Researcher: The target is a MEKHLA domain-containing protein from Bacteria, and the starting binder is a nanobody. Each chain is numbered sequentially from its first residue.
Target sequence: MKQYPSPENGYLHEHADLLISSYQRLTGKKLIDSRHVDIGKALFDADFVVVSHGTESDPIFNYGNKSALKSFELSWSEFVALPSRKSAKPLDRDERQDLLARVTAFGFIDDYRGLRISSTGRTFWIENATVWNLIDNNGAFRGQAAMFKP
Starting binder: QVQLVESGGGLVQTGDSLRLSCAASGRTFSLAIMGWFRQAPGKERELVAAIALSIDYPYYADFAKGRFTISRDNAKNMLYLRMSSLKPEDTAVYYCAAQTKLGAPRLAGAYDYWGQGTQVTVSS

Backbone model:
Amino acid sequence: MKQYPSPENGYLHEHADLLISSYQRLTGKKLIDSRHVDIGKALFDADFVVVSHGTESDPIFNYGNKSALKSFELSWSEFVALPSRKSAKPLDRDERQDLLARVTAFGFIDDYRGLRISSTGRTFWIENATVWNLIDNNGAFRGQAAMFKP
Amino acid sequence: QVQLVESGGGLVQTGDSLRLSCAASGRTFSLAIMGWFRQAPGKERELVAAIALSIDYPYYADFAKGRFTISRDNAKNMLYLRMSSLKPEDTAVYYCAAQTKLGAPRLAGAYDYWGQGTQVTVSS
């Protein structure tokens, strides 16, 4: 379980690098401006939401930046204990299968639209969200991430 | 071993349509993604469109959306790129490419097989 991002852990620098490098490799776009010296802090402080989960069968969030914690109305400790499926209204069967097939085939999608649910039950739409696979330097699948603008 | 041979390039006018073809031969059963890349003079090779063969689903670069259509004829091992509303900015060498792994349609380095290219020139 990941600790709260702070200066002492480089704002989870290794995980931030995984998120950023996987995003760029798969989408061809930069998630964080390359001029940032501290990419962990830049990602944590970004004005867009970034979340990720691991590879377990019912994945639990393992990262959310400040924008994510605000949007979902959760503390860090609550967020990294939350199954990712509980943050969204379920897709119908055909939409879910199509999403999984496209992410498997291309490593990402950038046109996801869905209804998200905060801890207080408040719903909000996201549009043009990016979902991408996390692949480490050895080529191993480490989970998935999503990015959207609140 | 897979060979890819492009055809259909040429000189066209702004606003014209053109269809590129790519004939694939050899061990084509191993292919997972096929795509079209282009390279204009002085620029890096960039993805135009790709298709995941197992699900017959396309991916398009932003500049290609709404103007270009990737398609295939599996029985003939052909990949096509129909380009419409062509602009001078579309002038480039167009390459057919294929990879045996899923997950990285935009990365030119992930493609195992490449054609020799076909020139498309769009005059104003």
How does this design sit?

Modeller: It uses two loops, CDR2 and CDR3, to cover a mostly greasy stretch of target helix and the loop after it. From CDR2, the binder's Ala52, Tyr57 and Tyr59 lie against the target's Phe106, Ile55 rests on Ala101, and Tyr57 also touches Arg102. From CDR3, Leu102 meets the target's Ala105, Gly103 makes a backbone-to-backbone hydrogen bond with that same residue, and Arg106 reaches the backbone of Thr27. All of this is computed: the structures, and every change in binding, are predictions and not measurements.

Researcher: Start in CDR2, trading a large aromatic for a small polar residue. Does binding survive Y59T intact?

Modeller: Yes, it is predicted to stay about the same, so the template is unchanged. Tyr59 touches the target's Phe106 and Phe108; Thr59 keeps only Phe106. Elsewhere, the binder's Tyr57 gains a hydrogen bond to Arg102 and its Lys65 a salt bridge with Asp110, while Leu107 lets go of Arg25. The gains probably offset the losses.

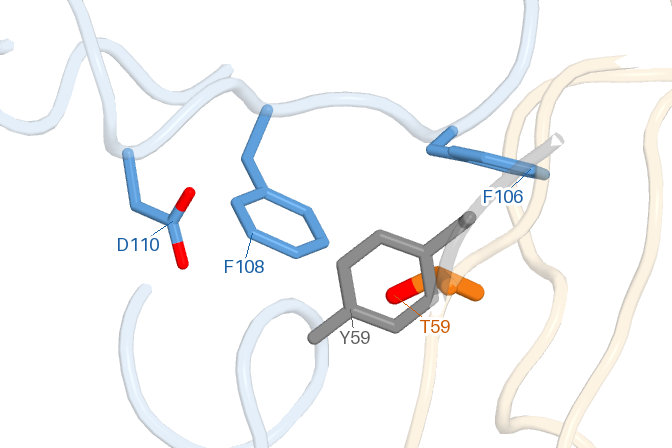
Y59T, with the old side chain in gray, the new one in orange and the target's Phe106, Phe108 and Asp110 in blue. These views use one predicted model apiece and draw its polar contacts as dashes; only those that persist from model to model count as bonds in the text.

Researcher: Next, a CDR2 edit joined to a charge-preserving one in CDR3. Does I55P+K101R raise binding?

Modeller: It doesn't; the predicted binding is lower, and the template stays. Ile55 rests on the target's Ala101, whereas the binder's Lys101 has no lasting contact to lose. The variant's own pose is too uncertain to read. Proline offers less greasy surface than isoleucine, which may matter, but the pair leaves the blame unassigned.

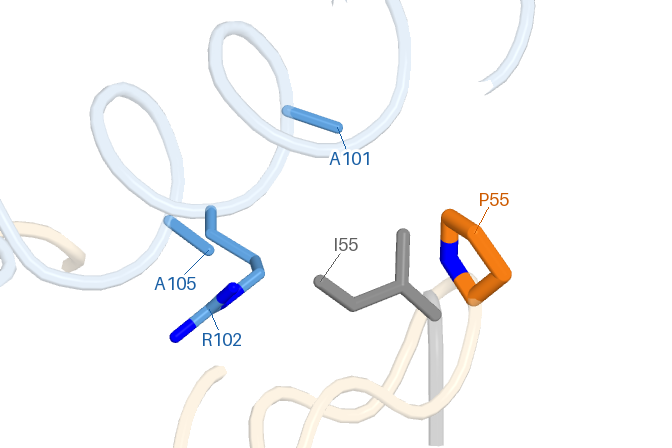
I55P beside the target's Ala101, Arg102 and Ala105.

Researcher: What does A52Q+I55Q, two polar side chains in CDR2, do to the binder's affinity for the target?

Modeller: It lowers it by a large margin, according to the prediction, so the template is kept. In the template, Ala52 sits against the target's Phe106 and Ile55 against Ala101. No trustworthy placement exists for the glutamines. A likely reason is that polar amides suit these greasy neighbours poorly, though the edits aren't separated.

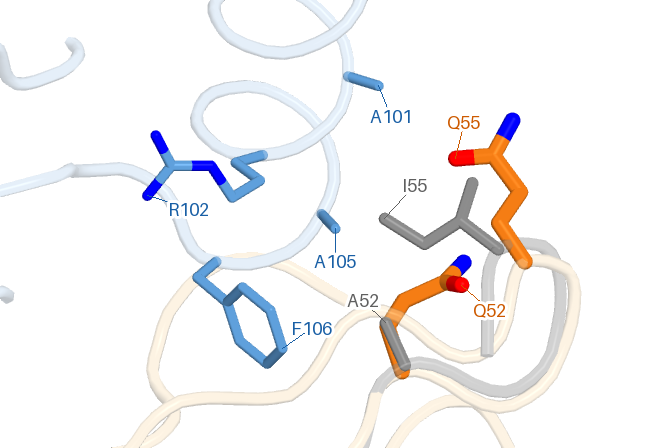
A52Q and I55Q near the target's Ala101, Arg102, Ala105 and Phe106.

Researcher: Now keep things greasy. Compare the A52L+L107M variant with the template: which binds the target more tightly?

Modeller: The template does, by prediction, and it carries on. Its Ala52 lies on the target's Phe106, and its Leu107, in CDR3, on Arg25. The variant's contacts can't be read with confidence. Leucine is much bulkier than alanine and may crowd the spot, but L107M could contribute too.

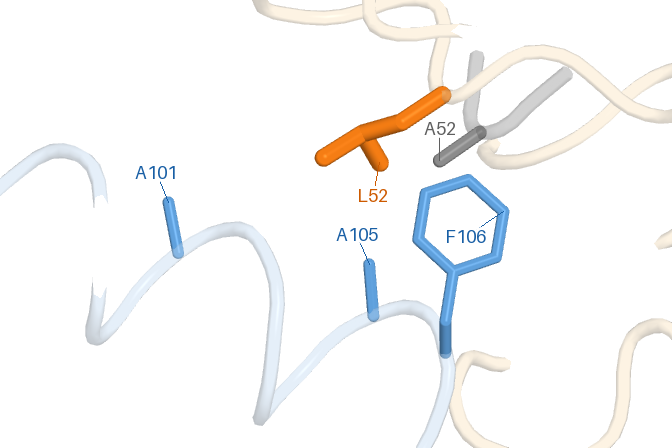
A52L beside the target's Ala101, Ala105 and Phe106.

Researcher: For the G103D+A104L variant, in CDR3, which way does binding move?

Modeller: Downward: binding is expected to weaken, and the template remains. Gly103 gives the backbone hydrogen bond to the target's Ala105, and the binder's Ala104 only grazes Ala105 and Phe106. The new arrangement is unresolved. Adding side chains to two tiny residues may disturb that close approach; which one matters more is unknown.

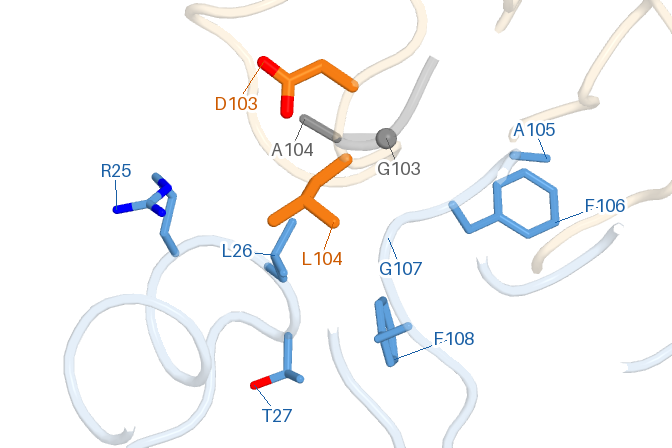
G103D and A104L, laid onto the earlier design's pose, near the target's Arg25, Leu26, Thr27, Ala105, Phe106, Gly107 and Phe108.

Researcher: Back to CDR2, with an aromatic swapped for an acid. Does binding survive Y57D intact?

Modeller: No, it is predicted to weaken, so the edit is dropped. Tyr57 lies across the target's Arg102 and Phe106. Aspartate could in principle attract the arginine, but it has no aromatic surface to offer the phenylalanine, and that loss may dominate. The variant's pose is too unsure to confirm it.

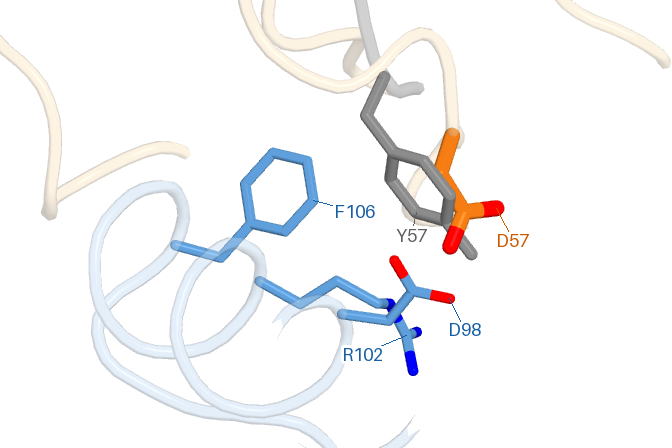
Y57D beside the target's Asp98, Arg102 and Phe106.

Researcher: Does G103M+A104Y, with large side chains at the same CDR3 pair as before, raise binding?

Modeller: It doesn't; the model has it lowering binding, and the template holds. At stake again are Gly103's backbone hydrogen bond to the target's Ala105 and the light touch of the binder's Ala104. No reliable pose shows what replaces them. Bulk is a plausible culprit, with the two edits still tangled together.

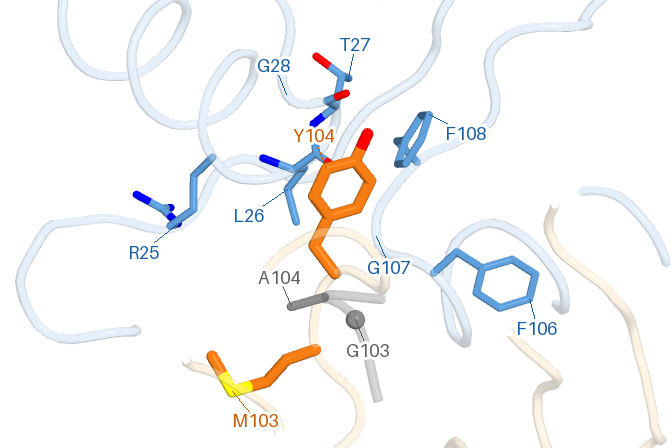
G103M and A104Y, laid onto the earlier design's pose, near the target's Arg25, Leu26, Thr27, Gly28, Phe106, Gly107 and Phe108.

Researcher: What does Y59M+A104D, one edit in each loop, do to the binder's affinity for the target?

Modeller: It raises it greatly, by prediction, and this variant becomes the template. The whole binder shifts. Met59 keeps the target's Phe106 but gives up Phe108, which Asp104 now touches while its backbone hydrogen-bonds to Leu26. The binder's Ile33 gains Phe106, Ala52 gains Ala105, and Ile55 moves from Ala101 to Ala105. Leu102 and Gly103 lose their contacts with Ala105. Asp104 also sits near the target's Asp110, a like charge that should be a cost. The new pose may explain the gain, but credit can't be split between the edits.

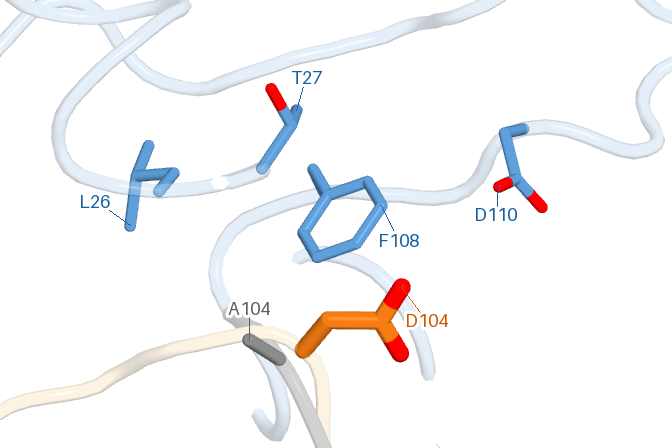
A104D, with the old binder laid onto the new pose, near the target's Leu26, Thr27, Phe108 and Asp110.

Researcher: Position 59 can now go back to tyrosine, alongside a trimmed 55. Compare the I55G+M59Y variant with the template: which binds more tightly?

Modeller: The template, by a wide predicted margin, and it stays. Its Ile55 rests on the target's Ala105 and its Met59 on Phe106. Glycine has no side chain to cover Ala105, a probable loss. What restoring Tyr59 does alone remains open, as the variant's pose is unclear.

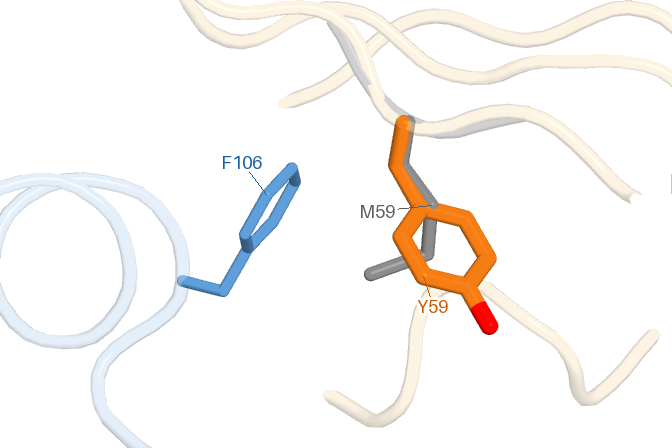
M59Y, laid onto the earlier design's pose, beside the target's Phe106.

Researcher: For the I55F variant, which tests a larger greasy residue alone, which way does binding move?

Modeller: Downward, the prediction says, so isoleucine stays. Phe55 keeps the target's Ala105 and even adds Thr104, so contacts alone don't explain the drop. The aromatic ring may simply be a poorer fit than the smaller isoleucine.

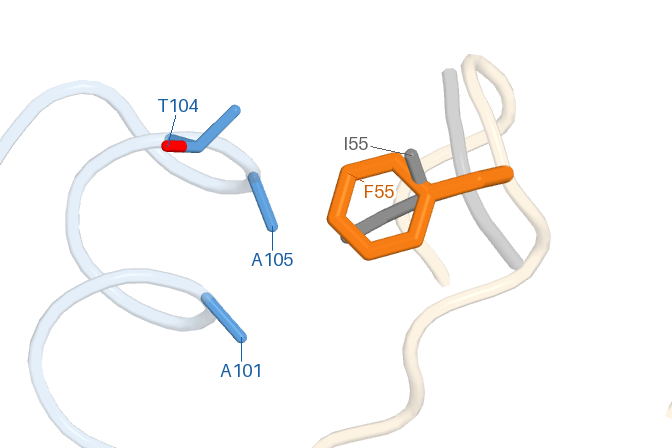
I55F beside the target's Ala101, Thr104 and Ala105.

Researcher: Does binding survive L102V+L107Y, both in CDR3, intact?

Modeller: No, it is modelled as weaker, and the template is retained. Val102 still meets the target's Phe106, as Leu102 does. Leu107's faint touch on Thr27 disappears with tyrosine. Valine's smaller greasy surface may cost something, but the effects can't be separated.

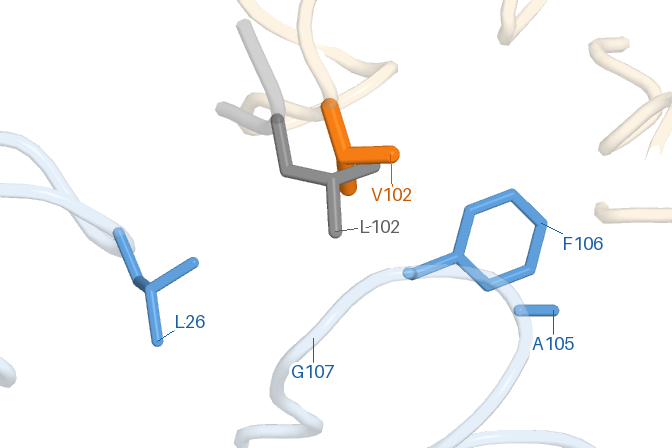
L102V near the target's Leu26, Ala105, Phe106 and Gly107.

Researcher: Does L102I+D104S raise binding?

Modeller: It doesn't; it is predicted to lower it severely, so neither edit is kept. Yet many contacts look good. Ile102 touches the target's Ala105 and Phe106, and Ser104 keeps the backbone hydrogen bond to Leu26 while its side chain bonds to the backbone of Thr27. Ser104 does lose Phe108, and the binder's Tyr57 loses Ala101 and Ala105. Those losses may matter, but the contacts don't account for so large a fall.

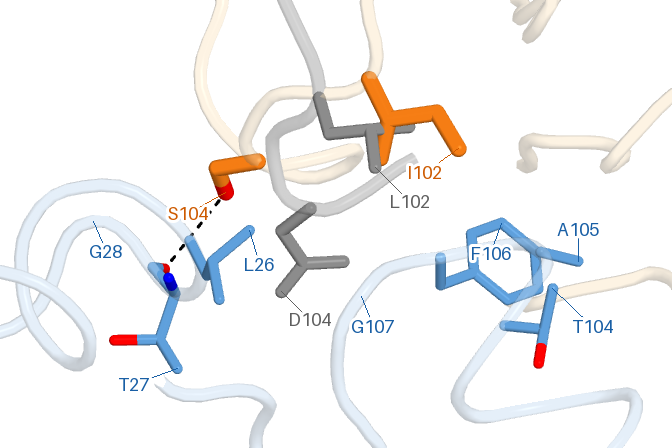
L102I and D104S near the target's Leu26, Thr27, Gly28, Thr104, Ala105, Phe106 and Gly107.

Researcher: What does L102F, on its own, do to the binder's affinity for the target?

Modeller: It lowers it sharply, by prediction, and Leu102 stays in the template. Phe102 still lies on the target's Phe106, so the contact survives and the reason isn't visible. The bulkier aromatic may fit less well than leucine.

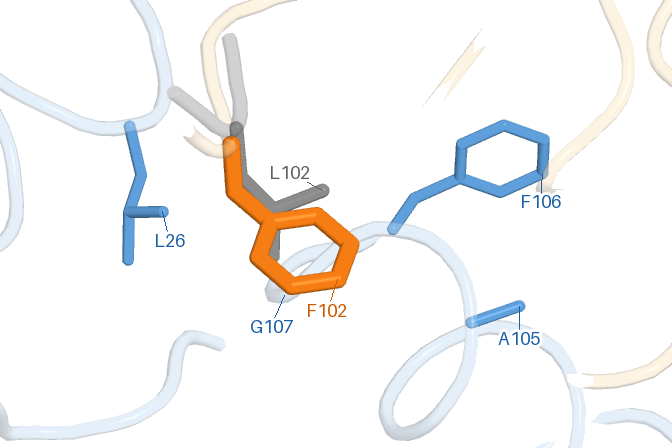
L102F near the target's Leu26, Ala105, Phe106 and Gly107.

Researcher: A lysine at 104 would put a positive charge near the target's Asp110. Compare the S54Y+D104K variant with the template: which binds more tightly?

Modeller: The template, with a large predicted advantage, so it is unchanged. Opposite charges should attract, yet that doesn't rescue this variant. Asp104 provides the contact with the target's Phe108 and the backbone bond to Leu26, while Ser54 in CDR2 only brushes Thr104 and Ala105. Neither replacement has a dependable pose, so the cause stays open.

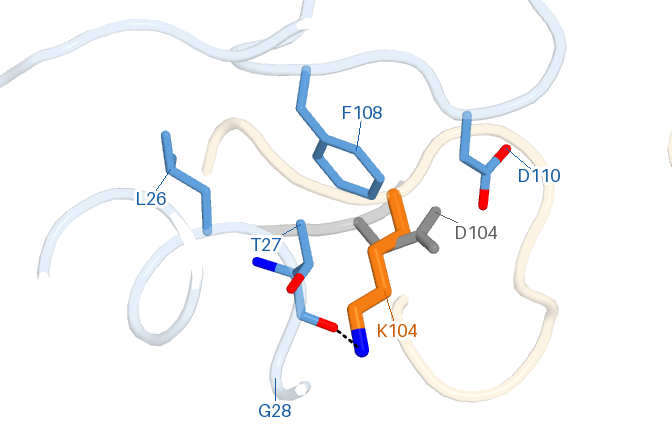
D104K near the target's Leu26, Thr27, Gly28, Phe108 and Asp110.

Researcher: For the R106Y variant, which removes a positive charge from CDR3, which way does binding move?

Modeller: Steeply downward, as predicted, and Arg106 is kept. In the template it forms a salt bridge with the target's Asp110. Tyrosine is neutral and can't replace that charge pairing, which is the likely reason, although the variant's pose is uncertain.

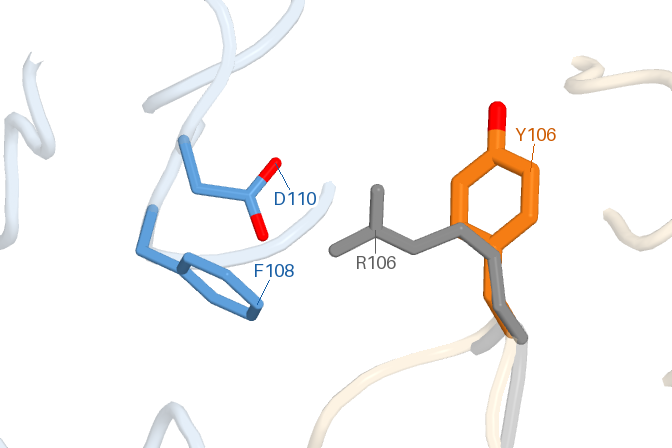
R106Y, laid onto the earlier design's pose, beside the target's Phe108 and Asp110.

Researcher: Does binding survive Q99R, near the start of CDR3, intact?

Modeller: Yes, and it is predicted to improve, making this variant the new template. Neither Gln99 nor Arg99 has a lasting contact with the target. Instead, the binder's Ile55 gains Ala101 and Thr104, and Gly103 gains a backbone-to-backbone hydrogen bond with Phe106. The benefit looks indirect, and the contacts don't show how Arg99 brings it about.

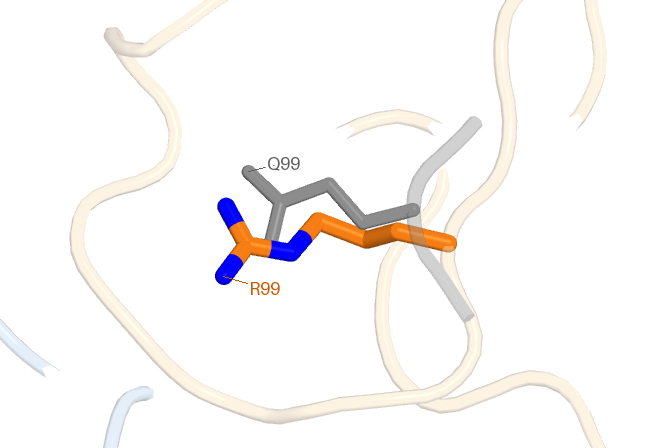
Q99R, with no target residue close enough to be drawn.

Researcher: Which design is best overall?

Modeller: This last one, which carries Y59M, A104D and Q99R and is predicted to bind far better than the start.
Final binder: QVQLVESGGGLVQTGDSLRLSCAASGRTFSLAIMGWFRQAPGKERELVAAIALSIDYPMYADFAKGRFTISRDNAKNMLYLRMSSLKPEDTAVYYCAARTKLGDPRLAGAYDYWGQGTQVTVSS

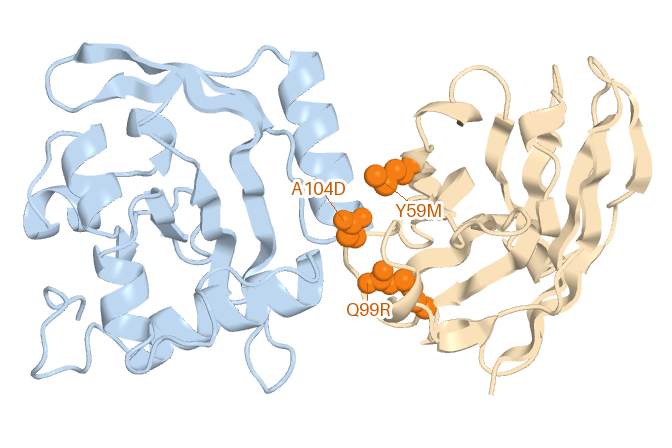
The whole final complex, target in pale blue and binder in pale orange, with the side chains that differ from the start as orange spheres.

Researcher: So what does this target want from a binder?

Modeller: The predictions favor a snug, greasy CDR2 and a CDR3 that combines close backbone contact with well-placed charge.

In CDR2, keep 52 small: glutamine and leucine both lose there, though only in pairs. Keep isoleucine at 55, facing the target's Ala101, Thr104 and Ala105; phenylalanine alone is worse, and proline, glutamine and glycine fail in pairs. Keep Tyr57, which spans the target's Arg102 and Phe106 and, in the final design, hydrogen-bonds to Asp98; an acid there is worse. Position 59 is more forgiving: threonine matches tyrosine in the first template, and methionine sits in the best design.

In CDR3, keep Leu102 against the target's Phe106; phenylalanine alone is much worse, and valine and isoleucine lose in pairs. Leave Gly103 bare for its backbone bond. Aspartate at 104 belongs to the best design, but every test there is paired, so its own share is unproven. Keep Arg106 for the target's Asp110, and Arg99 for its indirect help.

Avoid polar amides or extra bulk in the greasy CDR2 contacts, and don't judge an edit by contacts alone: several variants keep theirs and still fall. Whether any of these designs truly binds remains unknown.